The target is an alpha-beta hydrolase superfamily lysophospholipase from Streptomyces, possibly just one domain of it.

Target sequence: MTSGTLTTHDGTRIAHRDHHPTGRPTTTFLLLHGLAGHQGEWGTLAAQLSADGHRVVTYDARGHGVSTRTPATTTREAHVQDAIALIADLDWPP

Starting minibinder sequence: SARRRIKLVPKRADLTDEEMRAALKSAIANRGKLPPLTSKIVYRPVAEAIRFVWDEPADKKGGPNGAIILHRDEQ

Predicted complex (target, then binder):
């Protein structure tokens, strides 16, 4: 498991964790927490899915966890752009 | 080249971790029904997941969660 942050275009930092399985996965799960949550809620599930040979990525949504707690905006479009940017940053090849 | 696929699997607040793991394993087993990844397909399922996770009302156990499945066919 490795941790990192991704800075989005409005300066929001998105904290994430990346669980690499042994071997070469064909499936990556991006786990999304909802209101009042944080990525730590996925800990046991992420470990189980990684043991099954899958890559698992979790993140703290804007305004939550260790991501930027006071982002410039919390619109749904901003949340969408965070997730798209994270998917692009995962170096998930075609 | 490898085909990439994407799907939302919503987690309702009443699912345990075991139930969620089983739902995700079932979604992988049915991966041939996943839509192929294109630039427009990436936006739509992500937007649907975000609306589900953030707009659906919370229940007594809390609000909904979800997963996005990114799958690449082996070559």
């Amino acid at each position: 498991m490795t941790s990192g942050t991704l800075t989005t275009h409005d300066g929001t930092r998105i904290a994430h964790r990346d669980h690499h399985p042994t071997g070469r996965p064909t499936t990556t799960f991006l786990l999304l927490h909802g209101l009042a949550g944080h990525q730590g809620e996925w800990g046991t599930l992420a470990a189980q899915l990684s043991a099954d040979g899958h890559r698992v990525v979790t993140y703290d949504a804007r305004g939550h966890g260790v991501s930027t707690r006071t982002p410039a905006t919390t619109t749904r479009e901003a949340h969408v752009q965070d997730a798209i940017a994270l998917i692009a940053d995962l170096d998930w090849p075609p | 080249s490898a085909r990439r696929r994407i799907k939302l699997v919503p987690k309702r607040a009443d699912l345990t971790d075991e139930e969620m793991r089983a739902a995700l394993k079932s979604a992988i087993a049915n991966r041939g029904k996943l839509p192929p990844l294109t630039s427009k397909i990436v936006y739509r399922p992500v937007a649907e997941a975000i609306r589900f996770v953030w707009d659906e009302p919370a229940d007594k156990k809390g609000g909904p969660n979800g997963a996005i499945i990114l799958h690449r066919d082996e070559q």

All structures and binding changes described here were computed by a model, and none was measured.

## Design 1: D17E

Binding-wise, the D17E variant was predicted to be impaired. In the binder's first helix, D17 had only grazed target T44 and L45, and the longer glutamate rested against T44. Farther away, binder W54 and D55 lost contacts with target R76, although binder R51 gained one. The local change did not readily explain this, and the starting design remained the template.

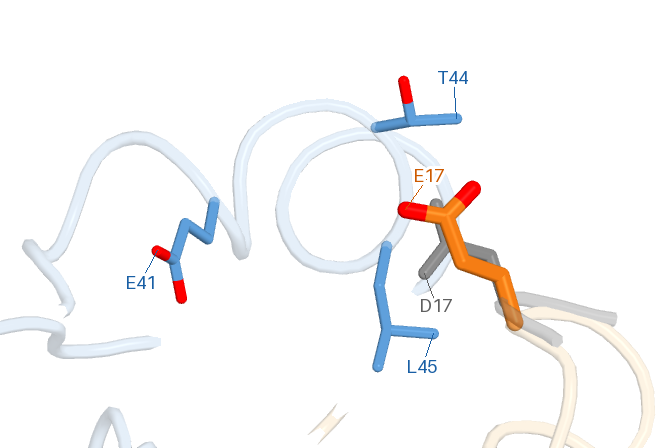
The D17E swap near target E41, T44 and L45, with the old side chain gray, the new one orange and target residues blue. Here and below, any dashes link polar atoms that lie close in one sampled model; only those that persist from model to model count as bonds in the text.

## Design 2: L24N and V46L

Together, the L24N and V46L swaps hurt predicted binding badly, and the model could not place the binder reliably. In the template, L24 of the first helix lay against target F29 and L49, and V46 of the second against target V80 and I84. Polar asparagine may have suited its greasy site poorly, or leucine may have crowded its neighbors, but the two effects could not be separated.

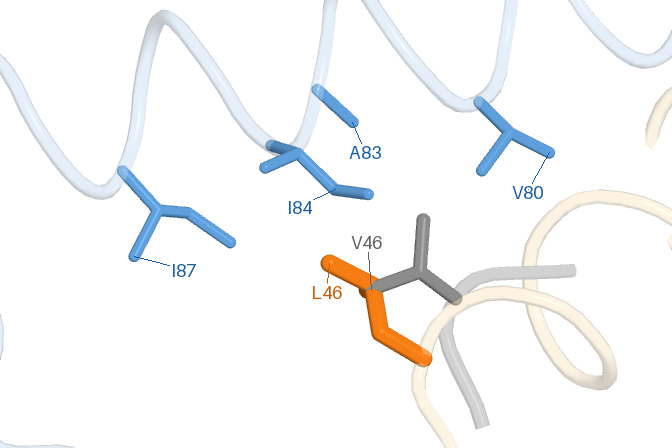
The V46L swap beside target V80, A83, I84 and I87.

## Design 3: I68N

The I68N swap weakened modelled binding. In the binder's second strand, I68 had made a backbone hydrogen bond with target L30 and nestled against L30 and L32. Asparagine kept no lasting contact, and the binder moved, with R5 and K7 of its first strand now pairing with target T28. A hydrophobic side chain probably helped hold the original strand pairing in place.

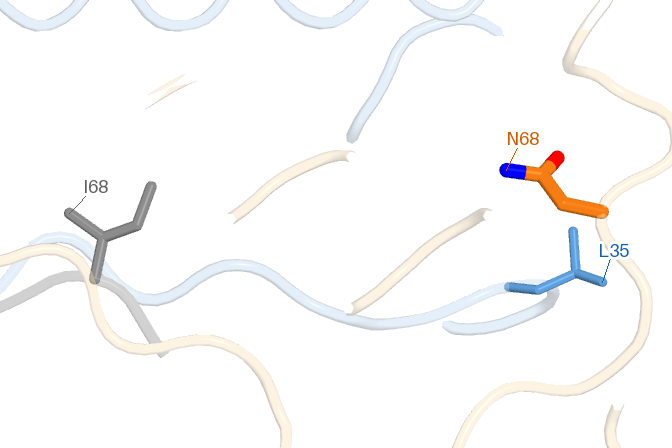
The I68N swap near target L35, with the old binder overlaid on the new pose.

## Design 4: I28V

Judged against the template, the I28V variant's predicted hold on the target was looser. I28, in the first helix, had touched target T27 and F29, whereas valine touched F29 and H54. Binder W54 and D55 also lost contacts with target R76. Those distant losses may have mattered more than the missing methyl group. The template was kept.

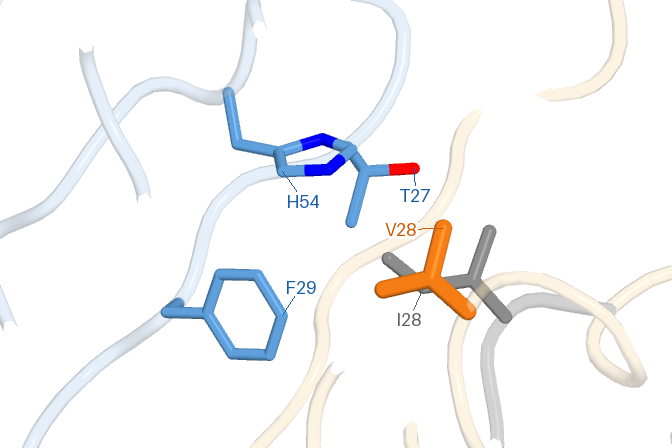
The I28V swap among target T27, F29 and H54.

## Design 5: I28S

The binder bearing I28S underperformed the template in the prediction. Small, polar serine still reached target F29 but not T27, and probably covered the aromatic ring less well. Binder K25 gained a salt bridge with target D52, while binder D55 and R72 lost packing against target R76 and P94, respectively.

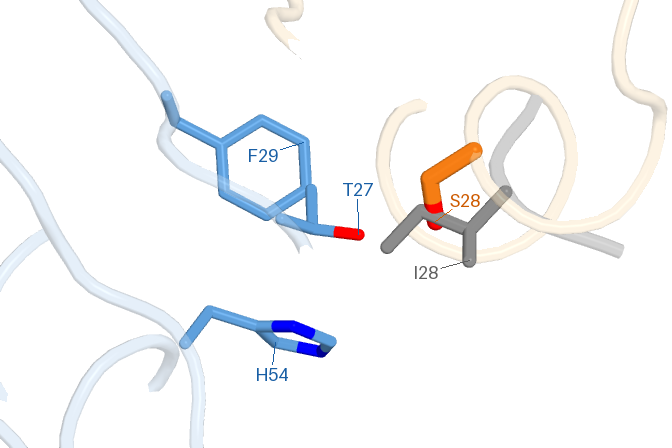
The I28S swap with target T27, F29 and H54.

## Design 6: A2P and A47S

With A2P and A47S, computed binding was impaired. Near the binder's N-terminus, proline only brushed target P94, as alanine had. In the second helix, serine gave up alanine's faint contact with target V80, and nearby binder Y43 lost its hydrogen bond to target E77 and its packing against E77 and V80. Loosening of that helix was a plausible cause, but neither swap was tested alone.

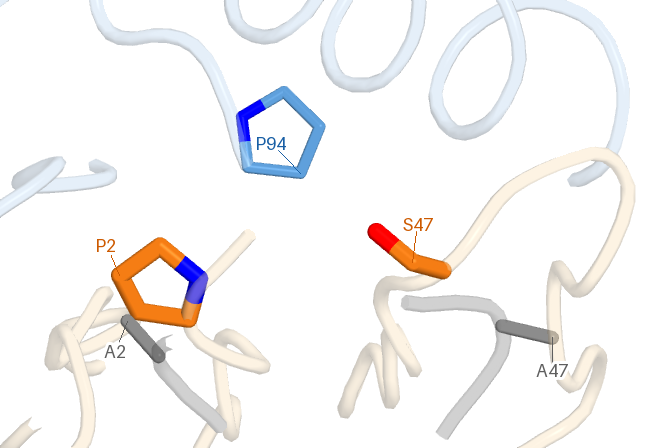
The A47S and A2P swaps, with target P94 drawn and the old binder overlaid on the new pose.

## Design 7: A67G and I68V

The combined A67G and I68V change hurt predicted binding. Binder A67 had scarcely met target L30 and L31, but glycine formed a backbone hydrogen bond with L32. Valine faced target F29, L31 and W42, while binder I69 took over I68's former contacts with L30 and L32. The second strand appeared to have slipped by one residue, and in the shifted pose binder Y43 lost target E77. Either swap could have been responsible.

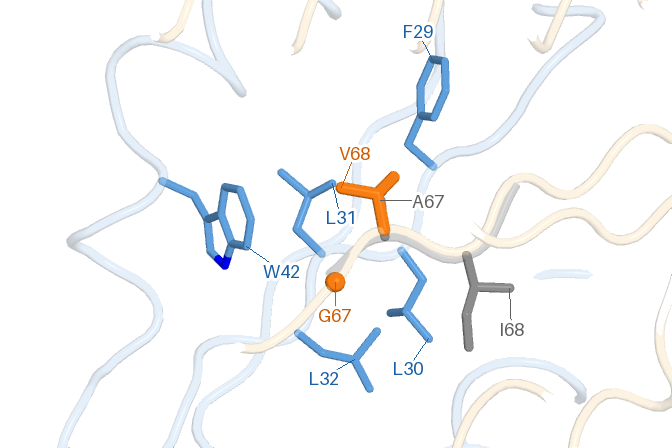
The I68V and A67G swaps beside target F29, L30, L31, L32 and W42.

## Design 8: I50Q

The I50Q swap severely impaired modelled binding, leaving no trustworthy placement of the binder. From the second helix, I50 had pressed against target R76, H79 and V80. Glutamine's amide needs hydrogen-bonding partners, so it was probably a poor substitute for a compact hydrocarbon against this target helix.

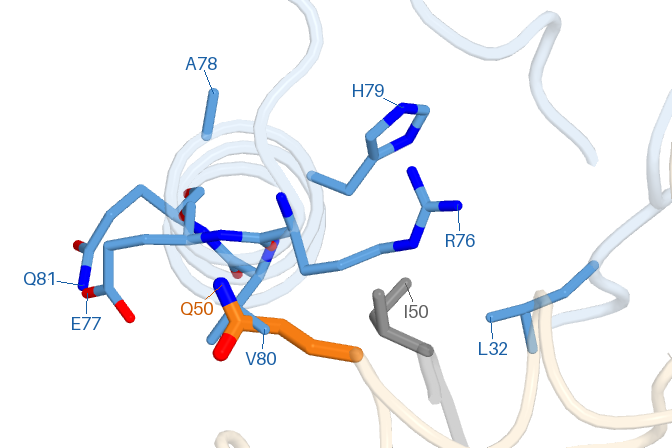
The I50Q variant overlaid on the earlier design's pose, with target L32 and R76 through Q81.

## Design 9: K11E and L24R

With K11E and L24R, the binder's expected grip was looser than the template's. K11, in the first strand, had leaned on target W42, and L24 on target F29 and L49. Neither replacement kept a stable contact, the binder shifted, and its R21 lost the salt bridge to target D52. Lysine can lie favorably along an aromatic ring and leucine suits a nonpolar patch, so either loss could have contributed.

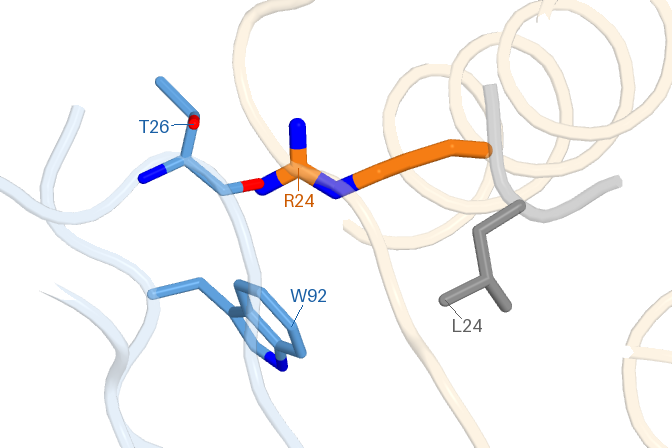
The L24R swap with target T26 and W92, the old binder overlaid on the new pose.

## Design 10: G66A

The binder bearing G66A was predicted to outperform the template. Alanine kept the backbone hydrogen bond that glycine had made with target L32, and the only contact change elsewhere was that binder R72 left target P94. The contacts did not explain the gain, though alanine's more restricted backbone may have steadied the second strand. This design became the template.

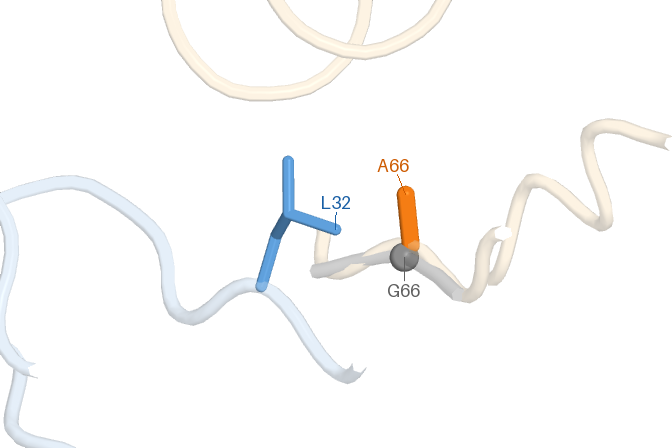
The G66A swap next to target L32.

## Design 11: D55E

Binding-wise, the D55E variant was greatly impaired in the model, which found no dependable binding arrangement. D55, in the second helix, had formed a salt bridge with target R76. Glutamate carries the same charge on a longer side chain, which suggested that geometry mattered here as well as charge.

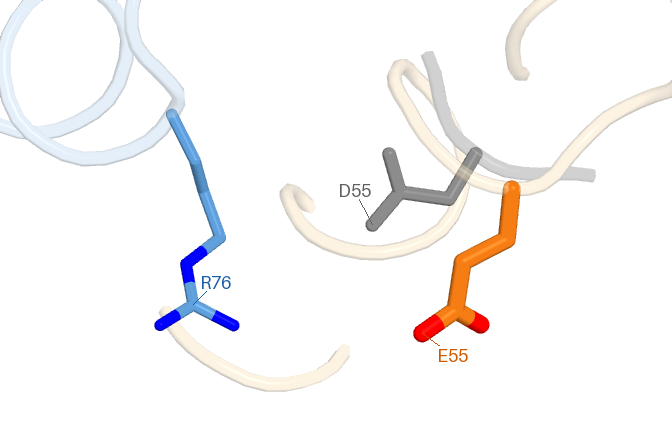
The D55E swap beside target R76.

## Design 12: D14G and M20F

The paired D14G and M20F swaps helped predicted binding. Position 14, in a binder loop, had no persistent target contact before or after. In the first helix, M20 had touched target L45, whereas phenylalanine reached both L45 and W42, and neighboring binder R21 also settled against L45. Broader hydrophobic coverage was a likely explanation, although glycine might have helped the loop turn. Both swaps joined G66A in the template.

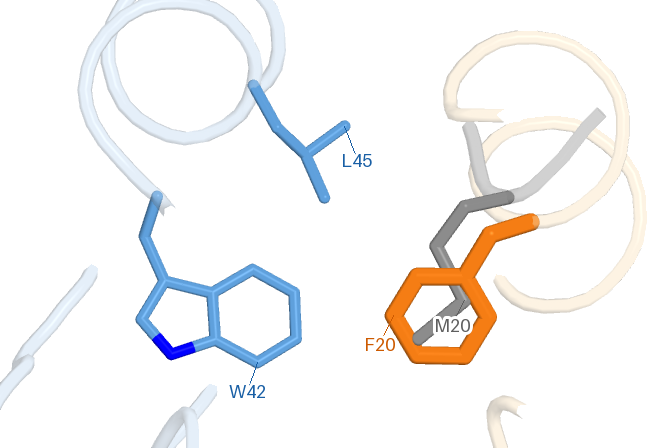
The M20F swap beside target W42 and L45.

## Design 13: I28V

Made on the updated template, I28V improved modelled binding. Here I28 already touched target H54 as well as T27 and F29, and valine kept F29 and H54. Unlike in design 4, no contacts with target R76 were lost. Dropping T27 did not itself explain the gain, but the reversal suggested that this swap's effect depended on the rest of the binder. V28 was carried forward.

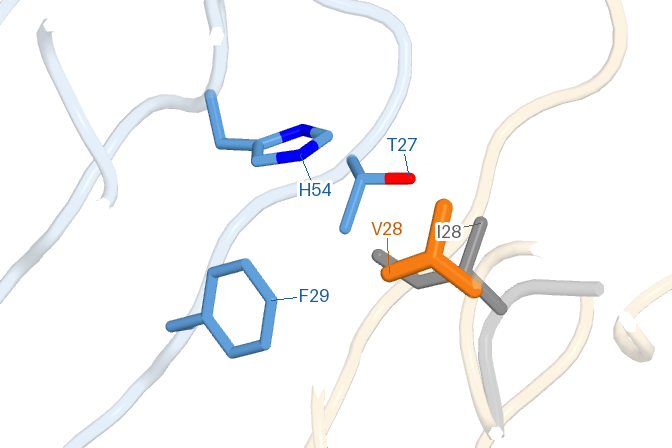
The I28V swap on the updated template, with target T27, F29 and H54.

## Design 14: A22R

Judged against the template, the A22R variant's predicted hold was about the same. Neither alanine nor arginine at this first-helix position engaged the target consistently, so the added charge presumably had little to act on. The template kept A22.

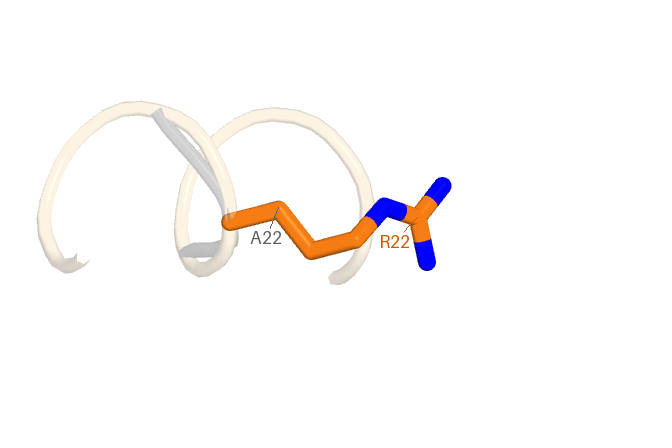
The A22R swap, with no target residue close enough to be drawn.

## Design 15: R4I

The binder bearing R4I fell far below the template in predicted binding. Isoleucine in the first strand still touched target W92, as arginine had. Binder R72 gained contact with W92, while binder L37 lost it and binder E74 left target T26. These changes only partly accounted for so large a drop. Arginine's length and its ability to stack a positive charge on tryptophan may have mattered.

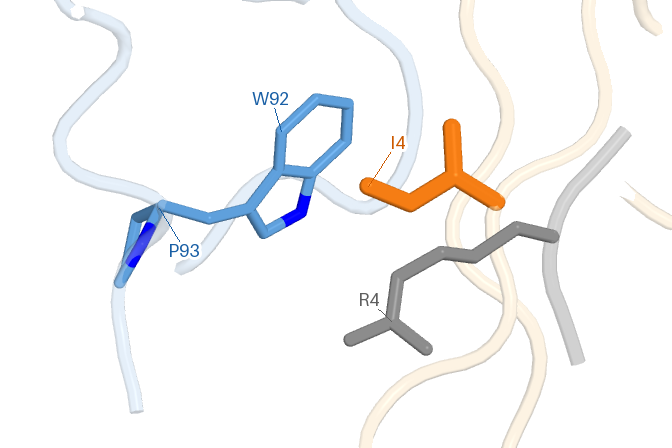
The R4I swap near target W92 and P93.

## Design 16: L24V

Computed binding was sharply impaired in the L24V variant. Binder L24 had spanned target F29, L45 and L49, but the shorter valine reached only F29. Binder H71 also shifted its packing from target T27 to T26. Being hydrophobic was apparently not enough, and the site seemed to need leucine's reach.

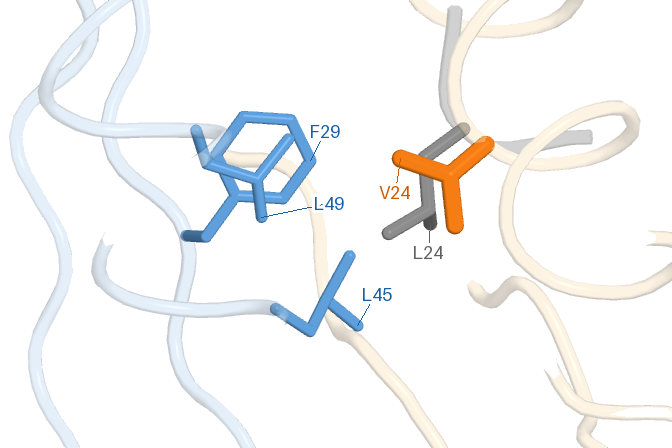
The L24V swap among target F29, L45 and L49.

## The resulting binder

The best binder was design 13, carrying D14G, M20F, I28V and G66A. It was predicted to bind far better than the start, with a confidently modelled interface.

Final sequence: SARRRIKLVPKRAGLTDEEFRAALKSAVANRGKLPPLTSKIVYRPVAEAIRFVWDEPADKKGGPNAAIILHRDEQ

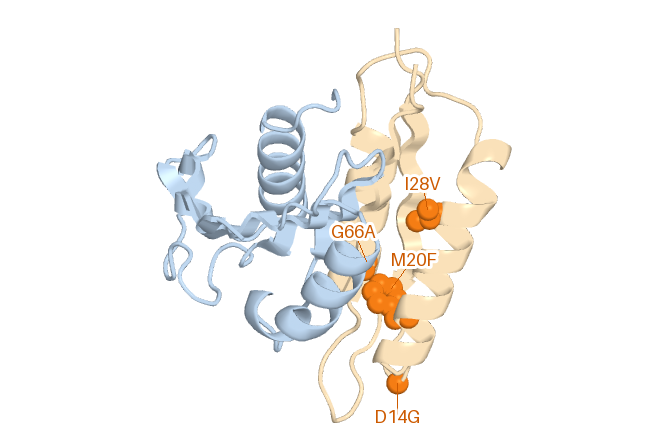
The whole final complex, with the target pale blue, the binder pale orange and side chains that differ from the start as orange spheres.

## What the predictions favored

The predictions favored a binder strand that paired with the target's own, with backbone hydrogen bonds from binder A66, I68, L70 and R72 to target L32, L30, T28 and T26, respectively. Alanine was preferred to glycine at 66. Isoleucine was best left at 68, since both designs that altered it shifted the pose.

In the binder's first helix, they favored hydrophobic side chains sized to the target's F29, W42, L45 and L49 patch: leucine at 24, phenylalanine at 20 (tested only with D14G) and valine at 28 (only on the later template). Binder R21 added a salt bridge to target D52.

In the second helix, binder Y43, V46, I50 and W54 covered the target helix from R76 to I84, although Y43 and W54 were never swapped. The model preferred nonpolar isoleucine at 50 and the shorter acid, aspartate, at 55 opposite target R76. In the first strand, it preferred arginine at 4 against target W92.

The changes to avoid were polar side chains at the binder's hydrophobic contacts, a shorter side chain at 24, a longer acid at 17 or 55, and isoleucine at 4.